# Editing a nanobody against an Oceanospirillaceae histidine kinase

The target is a histidine kinase from Oceanospirillaceae, possibly just one domain of it: MSQLAAHFDQEALSMLQEVMDDEFPELVDVYLRDSDQRLPLLHQAIAAESADDIRELAHSFKGASSNVSAHVLAELCFGLEKAGRDNELANVQEQLSDIEREYHQVKSLLQGMING

The starting nanobody is: QVQLQESGGGLVQAGGSLRLSCAASGRTSVLRGVGWFRQAPGKEREFVAAVNWKDGRTYNADSVKGRFTISRDNAKNTVSLQMNSLKPEDTAVYYCAASWLFEFSDDYYAYWGQGTQVTVSS

A model of the two together, with the target as the first chain:
């Protein structure tokens, strides 16, 4: 799928599928459930202006996204992590919106891979 | 869905030993890298050691090679870090971390404990 290249490191994703083999659908399920839970927590952390919570949640999201080879989403999460780390919260709502938009693409593509 | 809890930190004299433990719970079957990172004041968090959760392979950072030994207990879902010949520069907060990949960079780890302080006095 040409859309995979816009969101994933396809070589790394292919290797992950090979390594995980029949466990790949479970990995995707764990990733999506965790990520779906992170989004409302990030919204709450931003509303509370908690730089530490933003940093921790964004770092975790970055790590998980890197593990599934979603490098574009991981880079967006790194940006939000940096904002929390530096206590520079002026643009974090817009950053989270970008993360949500990219995550919805990643989620759709991953679901297509395990349902097809 | 994976939670990690560290224990075993504390104060120790240079040349001494300390053993850290990390209990993993939740959906741990998909994990591949479980290990330890540390962060000293004013420094970036750095890799210490990891064990492959599936096959038991280990890898230690050069700075602790020969002094630290990582091990896992499959029956208890725990990872331990035996730290010998401790030096003041080993003083840091030690974090247990887990990843779906057997990797050695902070960037690949999605699950983190809260950290345990290790202080090595001269």
């Amino acid at each position: 799928m040409s859309q995979l290249a816009a969101h994933f490191d396809q070589e790394a994703l292919s290797m992950l599928q090979e390594v995980m083999d029949d466990e790949f659908p479970e990995l995707v399920d764990v990733y999506l459930r965790d990520s779906d839970q992170r989004l409302p927590l990030l919204h709450q952390a931003i509303a509370a202006e908690s730089a530490d919570d933003i940093r921790e949640l964004a770092h975790s999201f970055k790590g998980a996204s890197s593990n599934v080879s979603a490098h574009v989403l991981a880079e967006l999460c790194f940006g939000l992590e940096k904002a929390g780390r530096d206590n520079e919260l002026a643009n974090v709502q817009e950053q989270l919106s970008d993360i949500e938009r990219e995550y919805h693409q990643v989620k759709s593509l991953l679901q297509g891979m395990i349902n097809g | 869905q994976v939670q990690l809890q560290e224990s075993g930190g504390g104060l120790v004299q240079a040349g001494g030993s300390l053993r850290l433990s990390c209990a993993a719970s939740g959906r741990t079957s998909v994990l591949r890298g479980v290990g330890w990172f540390r962060q000293a004041p004013g420094k970036e968090r750095e890799f210490v050691a990891a064990v492959n959760w599936k096959d038991g392979r280990t890898y230690n950072a050069d700075s602790v090679k020969g002094r630290f030994t990582i091990s896992r207990d499959n029956a208890k879902n725990t990872v331990s870090l035996q730290m010998n010949s401790l030096k003041p520069e080993d003083t840091a907060v030690y974090y247990c971390a887990a990843s779906w990949l057997f990797e050695f960079s902070d960037d690949y780890y999605a699950y983190w404990g809260q950290g345990t302080q290790v202080t090595v006095s001269s």

The site is a helical surface, with target residues from L16 to R38 on one side and H59 to N67 on the other. The binder meets it mainly through CDR3 and CDR1. Numbering is sequential along each chain and follows no antibody scheme.

Every structure and outcome here is a model's prediction, with no experiment behind it. Each mutant is built on and compared with the incumbent, the best design so far.

## Polar contacts of CDR3

What does D107E/Y111G do to the starting design?

Prediction: The modelled interaction gets much weaker. Binder D107 forms a salt bridge with target K62, while binder Y111 packs against and hydrogen-bonds to target D34. Glutamate keeps the charge at greater length, and glycine removes the ring entirely. The mutant has no reliable pose, and either edit could be responsible.

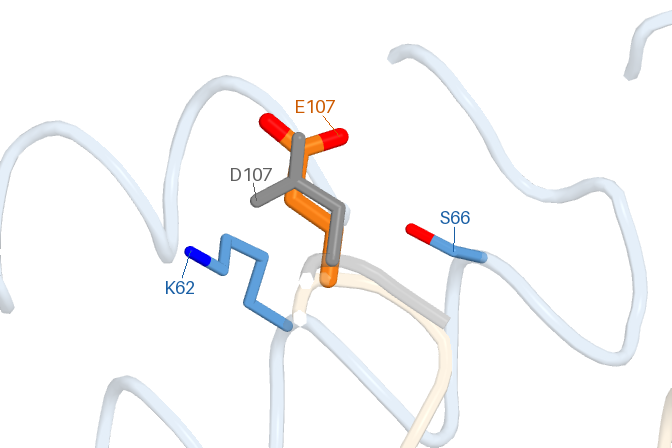
D107E near target K62 and S66, overlaid on the earlier pose, with the old side chain gray, the new one orange and target residues blue. Only one of the repeated predictions is pictured each time, with dashes for its possible hydrogen bonds; the text follows the consensus of the predictions, so the two can differ.

How does S99G fare?

Prediction: Predicted affinity falls sharply. Binder S99 hydrogen-bonds to target N67. The glycine mutant cannot be placed confidently, perhaps because it lacks the hydroxyl and makes the loop more flexible.

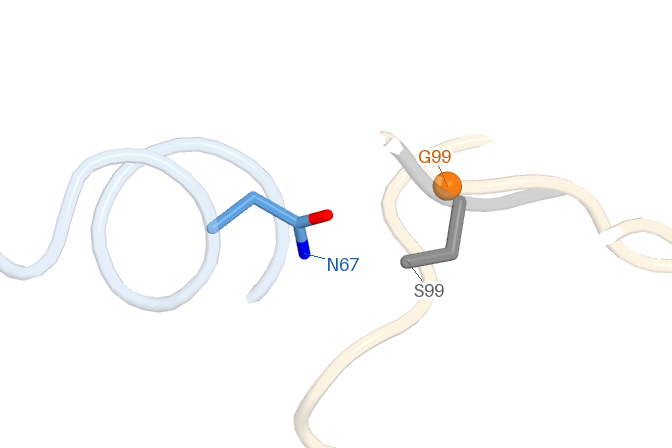
S99G beside target N67.

And S99Q?

Prediction: It is expected to hurt. Glutamine can hydrogen-bond, yet its pose is also uncertain. Together, the two mutants suggest that serine's short reach suits target N67, and that polarity alone is insufficient.

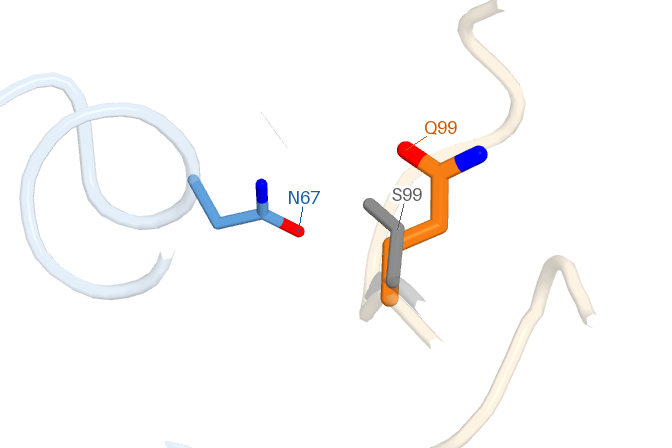
S99Q with target N67.

## Around target L27 and K62

What happens with W100Q/Y108W?

Prediction: Predicted affinity rises, and this mutant becomes the incumbent. Binder W100 lies against target L27, V30, Y31, A64, N67 and V68; the smaller Q100 keeps only L27 and N67. At binder 108, the larger ring adds packing on target S66. Both positions retain their backbone hydrogen bonds to N67.

Elsewhere, binder D107 now packs on target K62, and binder V30 trades target M20 for target V30. Neither edit can be credited alone.

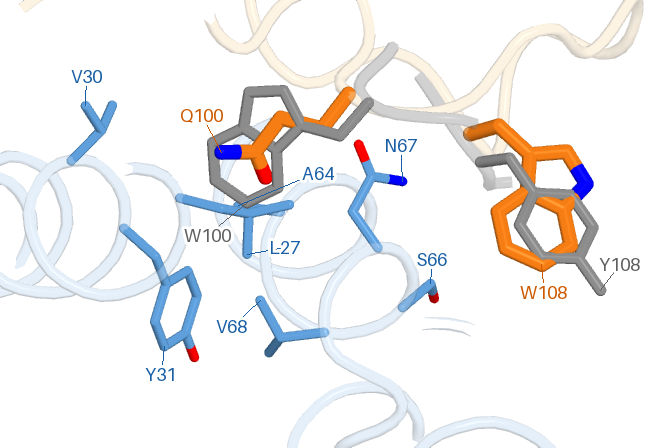
W100Q/Y108W among target L27, V30, Y31, A64, S66, N67 and V68.

What is the effect of D107N?

Prediction: The modelled interaction weakens. Asparagine still packs against target K62, but a neutral hydrogen bond replaces the salt bridge. The two side chains are nearly the same shape, so the lost charge is the likely cause.

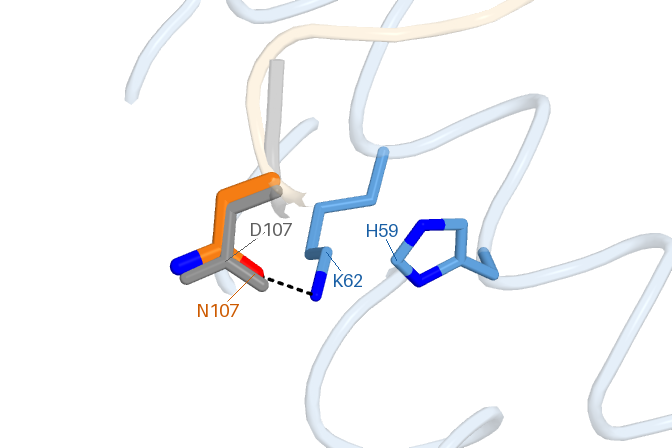
D107N near target H59 and K62.

How does Q100H compare?

Prediction: It is expected to help, and H100 is carried forward. Like glutamine, histidine touches target L27 and N67 and keeps the backbone hydrogen bond to N67. Binder V30 shifts from target V30 back to M20. A flat ring may fit more snugly, but the contacts do not clearly explain the gain.

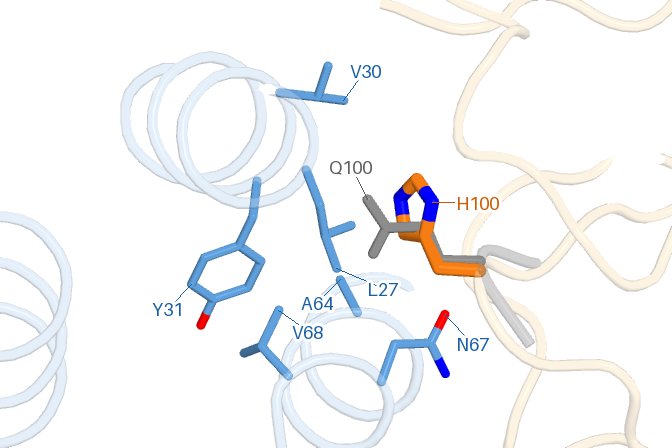
Q100H among target L27, V30, Y31, A64, N67 and V68.

## The target's H59 to N67 stretch

What does A110S do?

Prediction: Predicted affinity drops steeply. Binder A110 packs against target A64 and hydrogen-bonds through its backbone to S60. Serine adds just a hydroxyl, yet no dependable pose emerges. This spot may be too tight or too nonpolar for it.

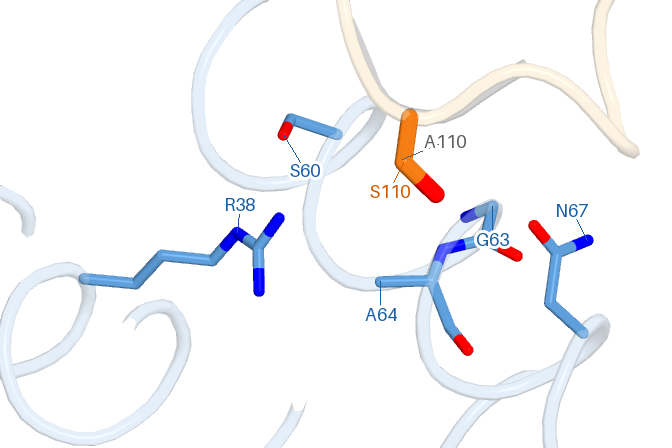
A110S overlaid on the earlier pose, with target R38, S60, G63, A64 and N67.

How does D107N behave with H100 in place?

Prediction: The modelled interaction becomes far weaker. Again a hydrogen bond replaces the salt bridge to target K62, and this time the packing on K62 disappears too, which may account for the larger penalty.

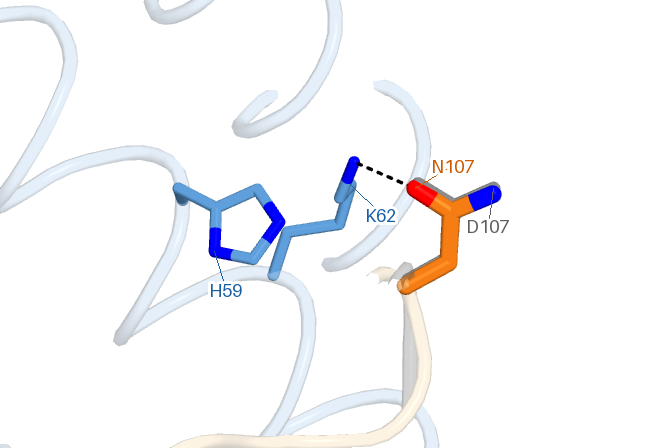
D107N beside target H59 and K62.

What about D107H?

Prediction: It is expected to hurt badly. Histidine is bulkier than aspartate and mostly neutral, so it probably cannot replace the salt bridge to target K62. Its pose is too uncertain to read contacts from.

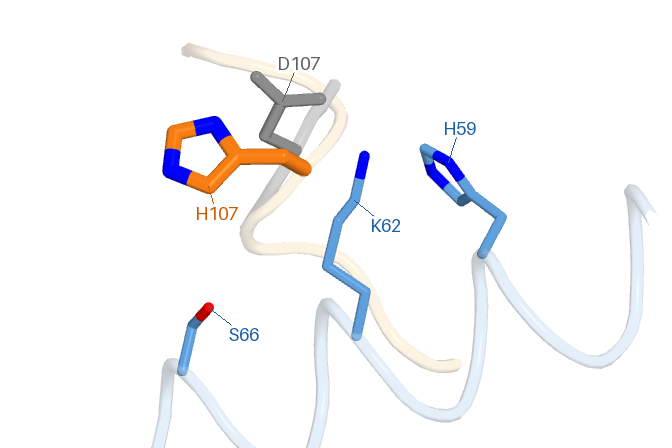
D107H overlaid on the earlier pose, with target H59, K62 and S66.

What follows from L101Q?

Prediction: The modelled interaction gets stronger, and Q101 joins the incumbent. Leucine only packs against target N67. Glutamine keeps that contact and adds a hydrogen bond to the N67 backbone, plausibly making better use of a polar neighbour. Binder Q1, in the framework, also gains packing on target R33.

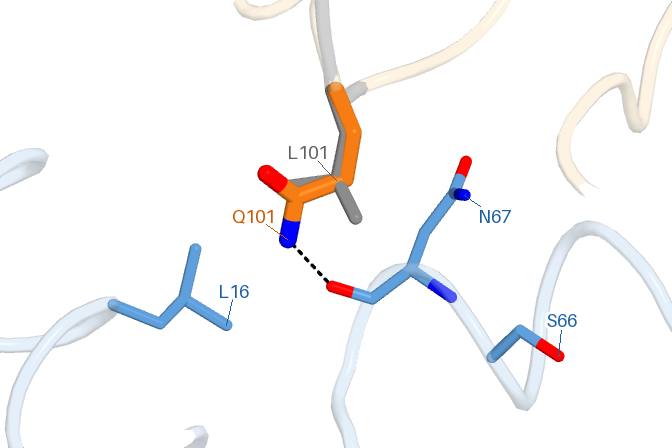
L101Q with target L16, S66 and N67.

How does Y109V fare?

Prediction: Predicted affinity falls a long way. Binder Y109 only grazes target H59 and G63, and valine just brushes G63, A64 and N67. The larger changes lie elsewhere. Binder F102 gains target V19, but binder K54 loses its salt bridge to target E23, and binder Q1 and D107 stop packing on target D34 and K62, respectively. The tyrosine may support the loop shape on which other contacts depend.

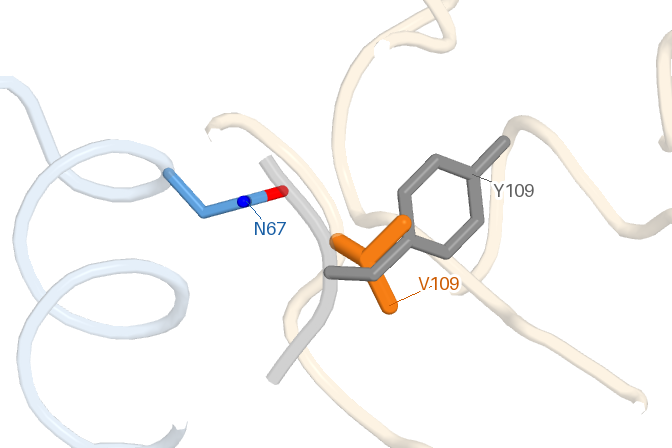
Y109V near target N67.

What does D107Q change?

Prediction: It is expected to hurt considerably. The longer, neutral glutamine gives up the salt bridge and makes only glancing contact with target K62, G63 and S66. Neighbouring binder D106 also loses a hydrogen bond to target H59, suggesting that the disturbance spreads along the loop.

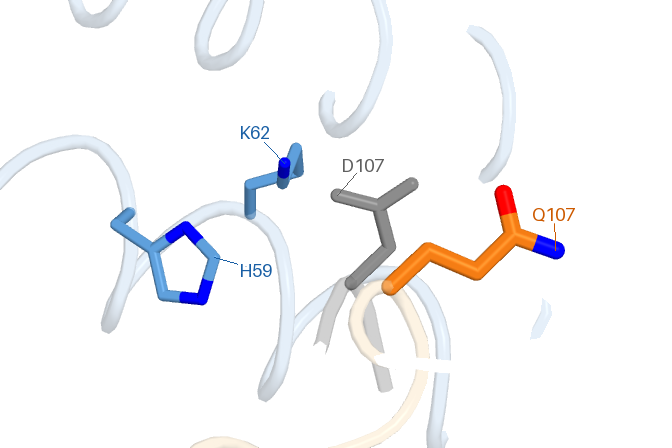
D107Q near target H59 and K62.

## CDR1 and CDR3 across the site

What is the result of D106W/Y111L?

Prediction: The modelled interaction is much weaker. Binder D106 hydrogen-bonds to target H59 through both backbone and side chain, and binder Y111 bonds to and packs on target D34. Tryptophan replaces a small acid with a bulky ring, while leucine has no hydroxyl to offer. The pose is unreliable, and the two effects cannot be separated.

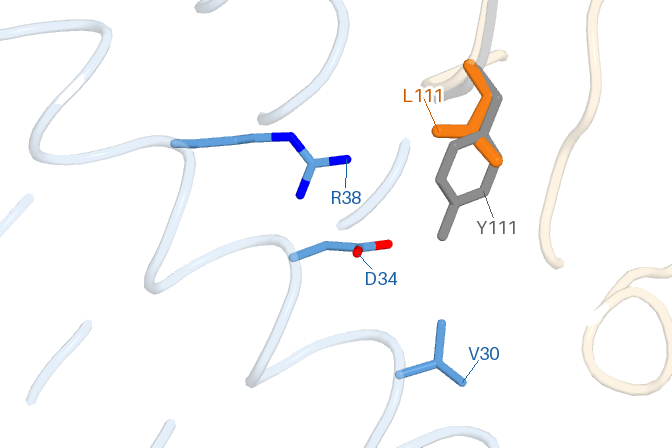
Y111L overlaid on the earlier pose, with target V30, D34 and R38.

How does R32S/D106L turn out?

Prediction: Predicted affinity declines sharply. Binder R32, in CDR1, packs on target M20 and forms a salt bridge with E23; serine has neither its reach nor its charge. Leucine at binder 106 cannot make a side-chain hydrogen bond to target H59. Either loss could matter, and the mutant has no trustworthy pose.

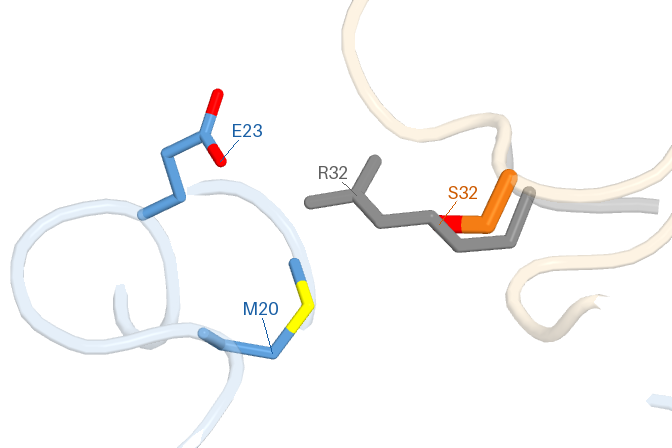
R32S overlaid on the earlier pose, with target M20 and E23.

What does H100F do?

Prediction: Predicted affinity is about unchanged, so H100 stays. Phenylalanine keeps histidine's contacts with target L27 and N67 and also reaches target V30 and Y31. Binder V30 gains packing on target V30, and binder W108 on target N67, but binder Q1 loses its backbone hydrogen bond to target D34. These changes may offset one another.

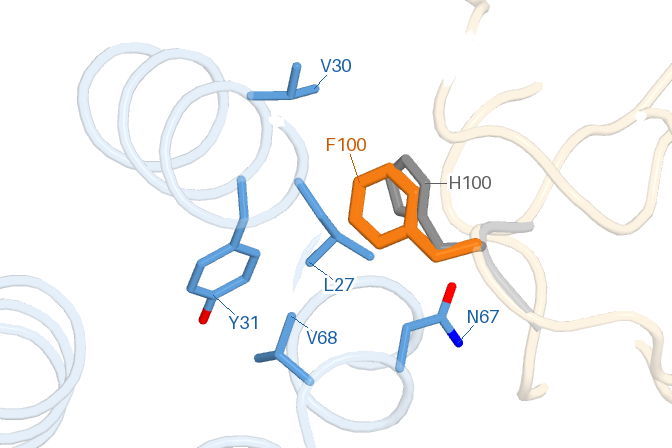
H100F among target L27, V30, Y31, N67 and V68.

And D107K?

Prediction: It is expected to hurt greatly. Lysine puts a positive charge where aspartate pairs with target K62, probably turning attraction into repulsion. The mutant cannot be positioned with confidence.

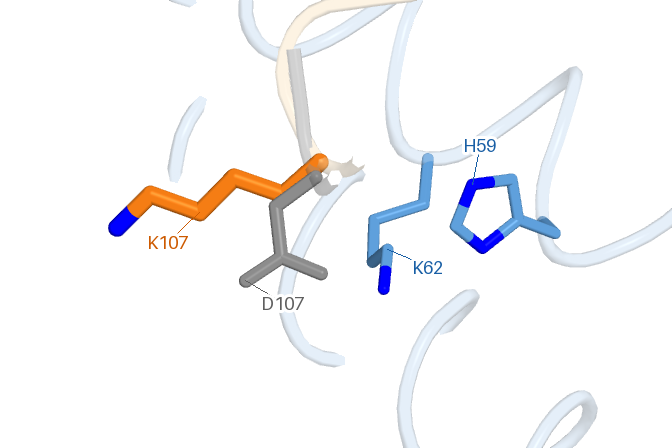
D107K overlaid on the earlier pose, with target H59 and K62.

## The whole interface

The best design carries W100H/L101Q/Y108W. Its modelled interaction is far stronger than that of the starting nanobody, and its interface is predicted with confidence.

Its sequence is: QVQLQESGGGLVQAGGSLRLSCAASGRTSVLRGVGWFRQAPGKEREFVAAVNWKDGRTYNADSVKGRFTISRDNAKNTVSLQMNSLKPEDTAVYYCAASHQFEFSDDWYAYWGQGTQVTVSS

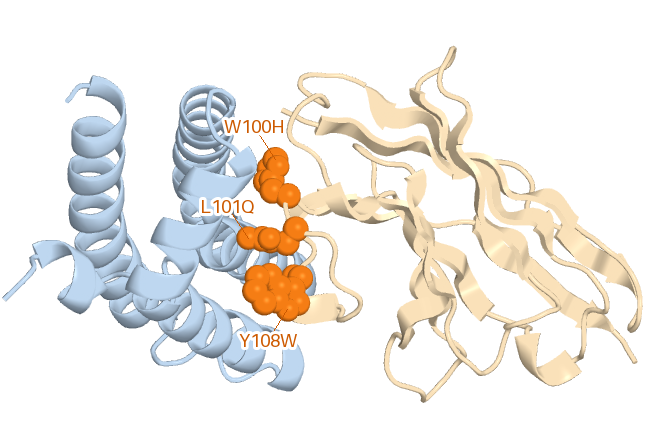
The final complex, with the target pale blue, the binder pale orange and side chains that differ from the start as orange spheres.

## What this target wants

The predictions favor a CDR3 that surrounds target N67 with hydrogen bonds: from a short serine at binder 99, a glutamine at 101, and the backbone at 100 and 108. At 100, histidine beats glutamine and phenylalanine does about as well, so broader packing is no guarantee of a gain. Tryptophan at 108 reaches target S66, though its benefit is never isolated.

They also favor aspartate at binder 107 facing target K62, a small alanine at 110 against target A64, and tyrosine at 109 despite its light contact. Binder D106, Y111 and R32 meet target H59, D34 and E23, respectively, and seem worth keeping, although they are only changed in double mutants. Binder R27 and K54, never edited, supply further positive charge to the acidic patch of target E23, E26 and D29.

The edits the predictions disfavor are neutral or positive side chains at binder 107, removing or lengthening the side chain at 99, adding a hydroxyl at 110, and shrinking 109 to valine.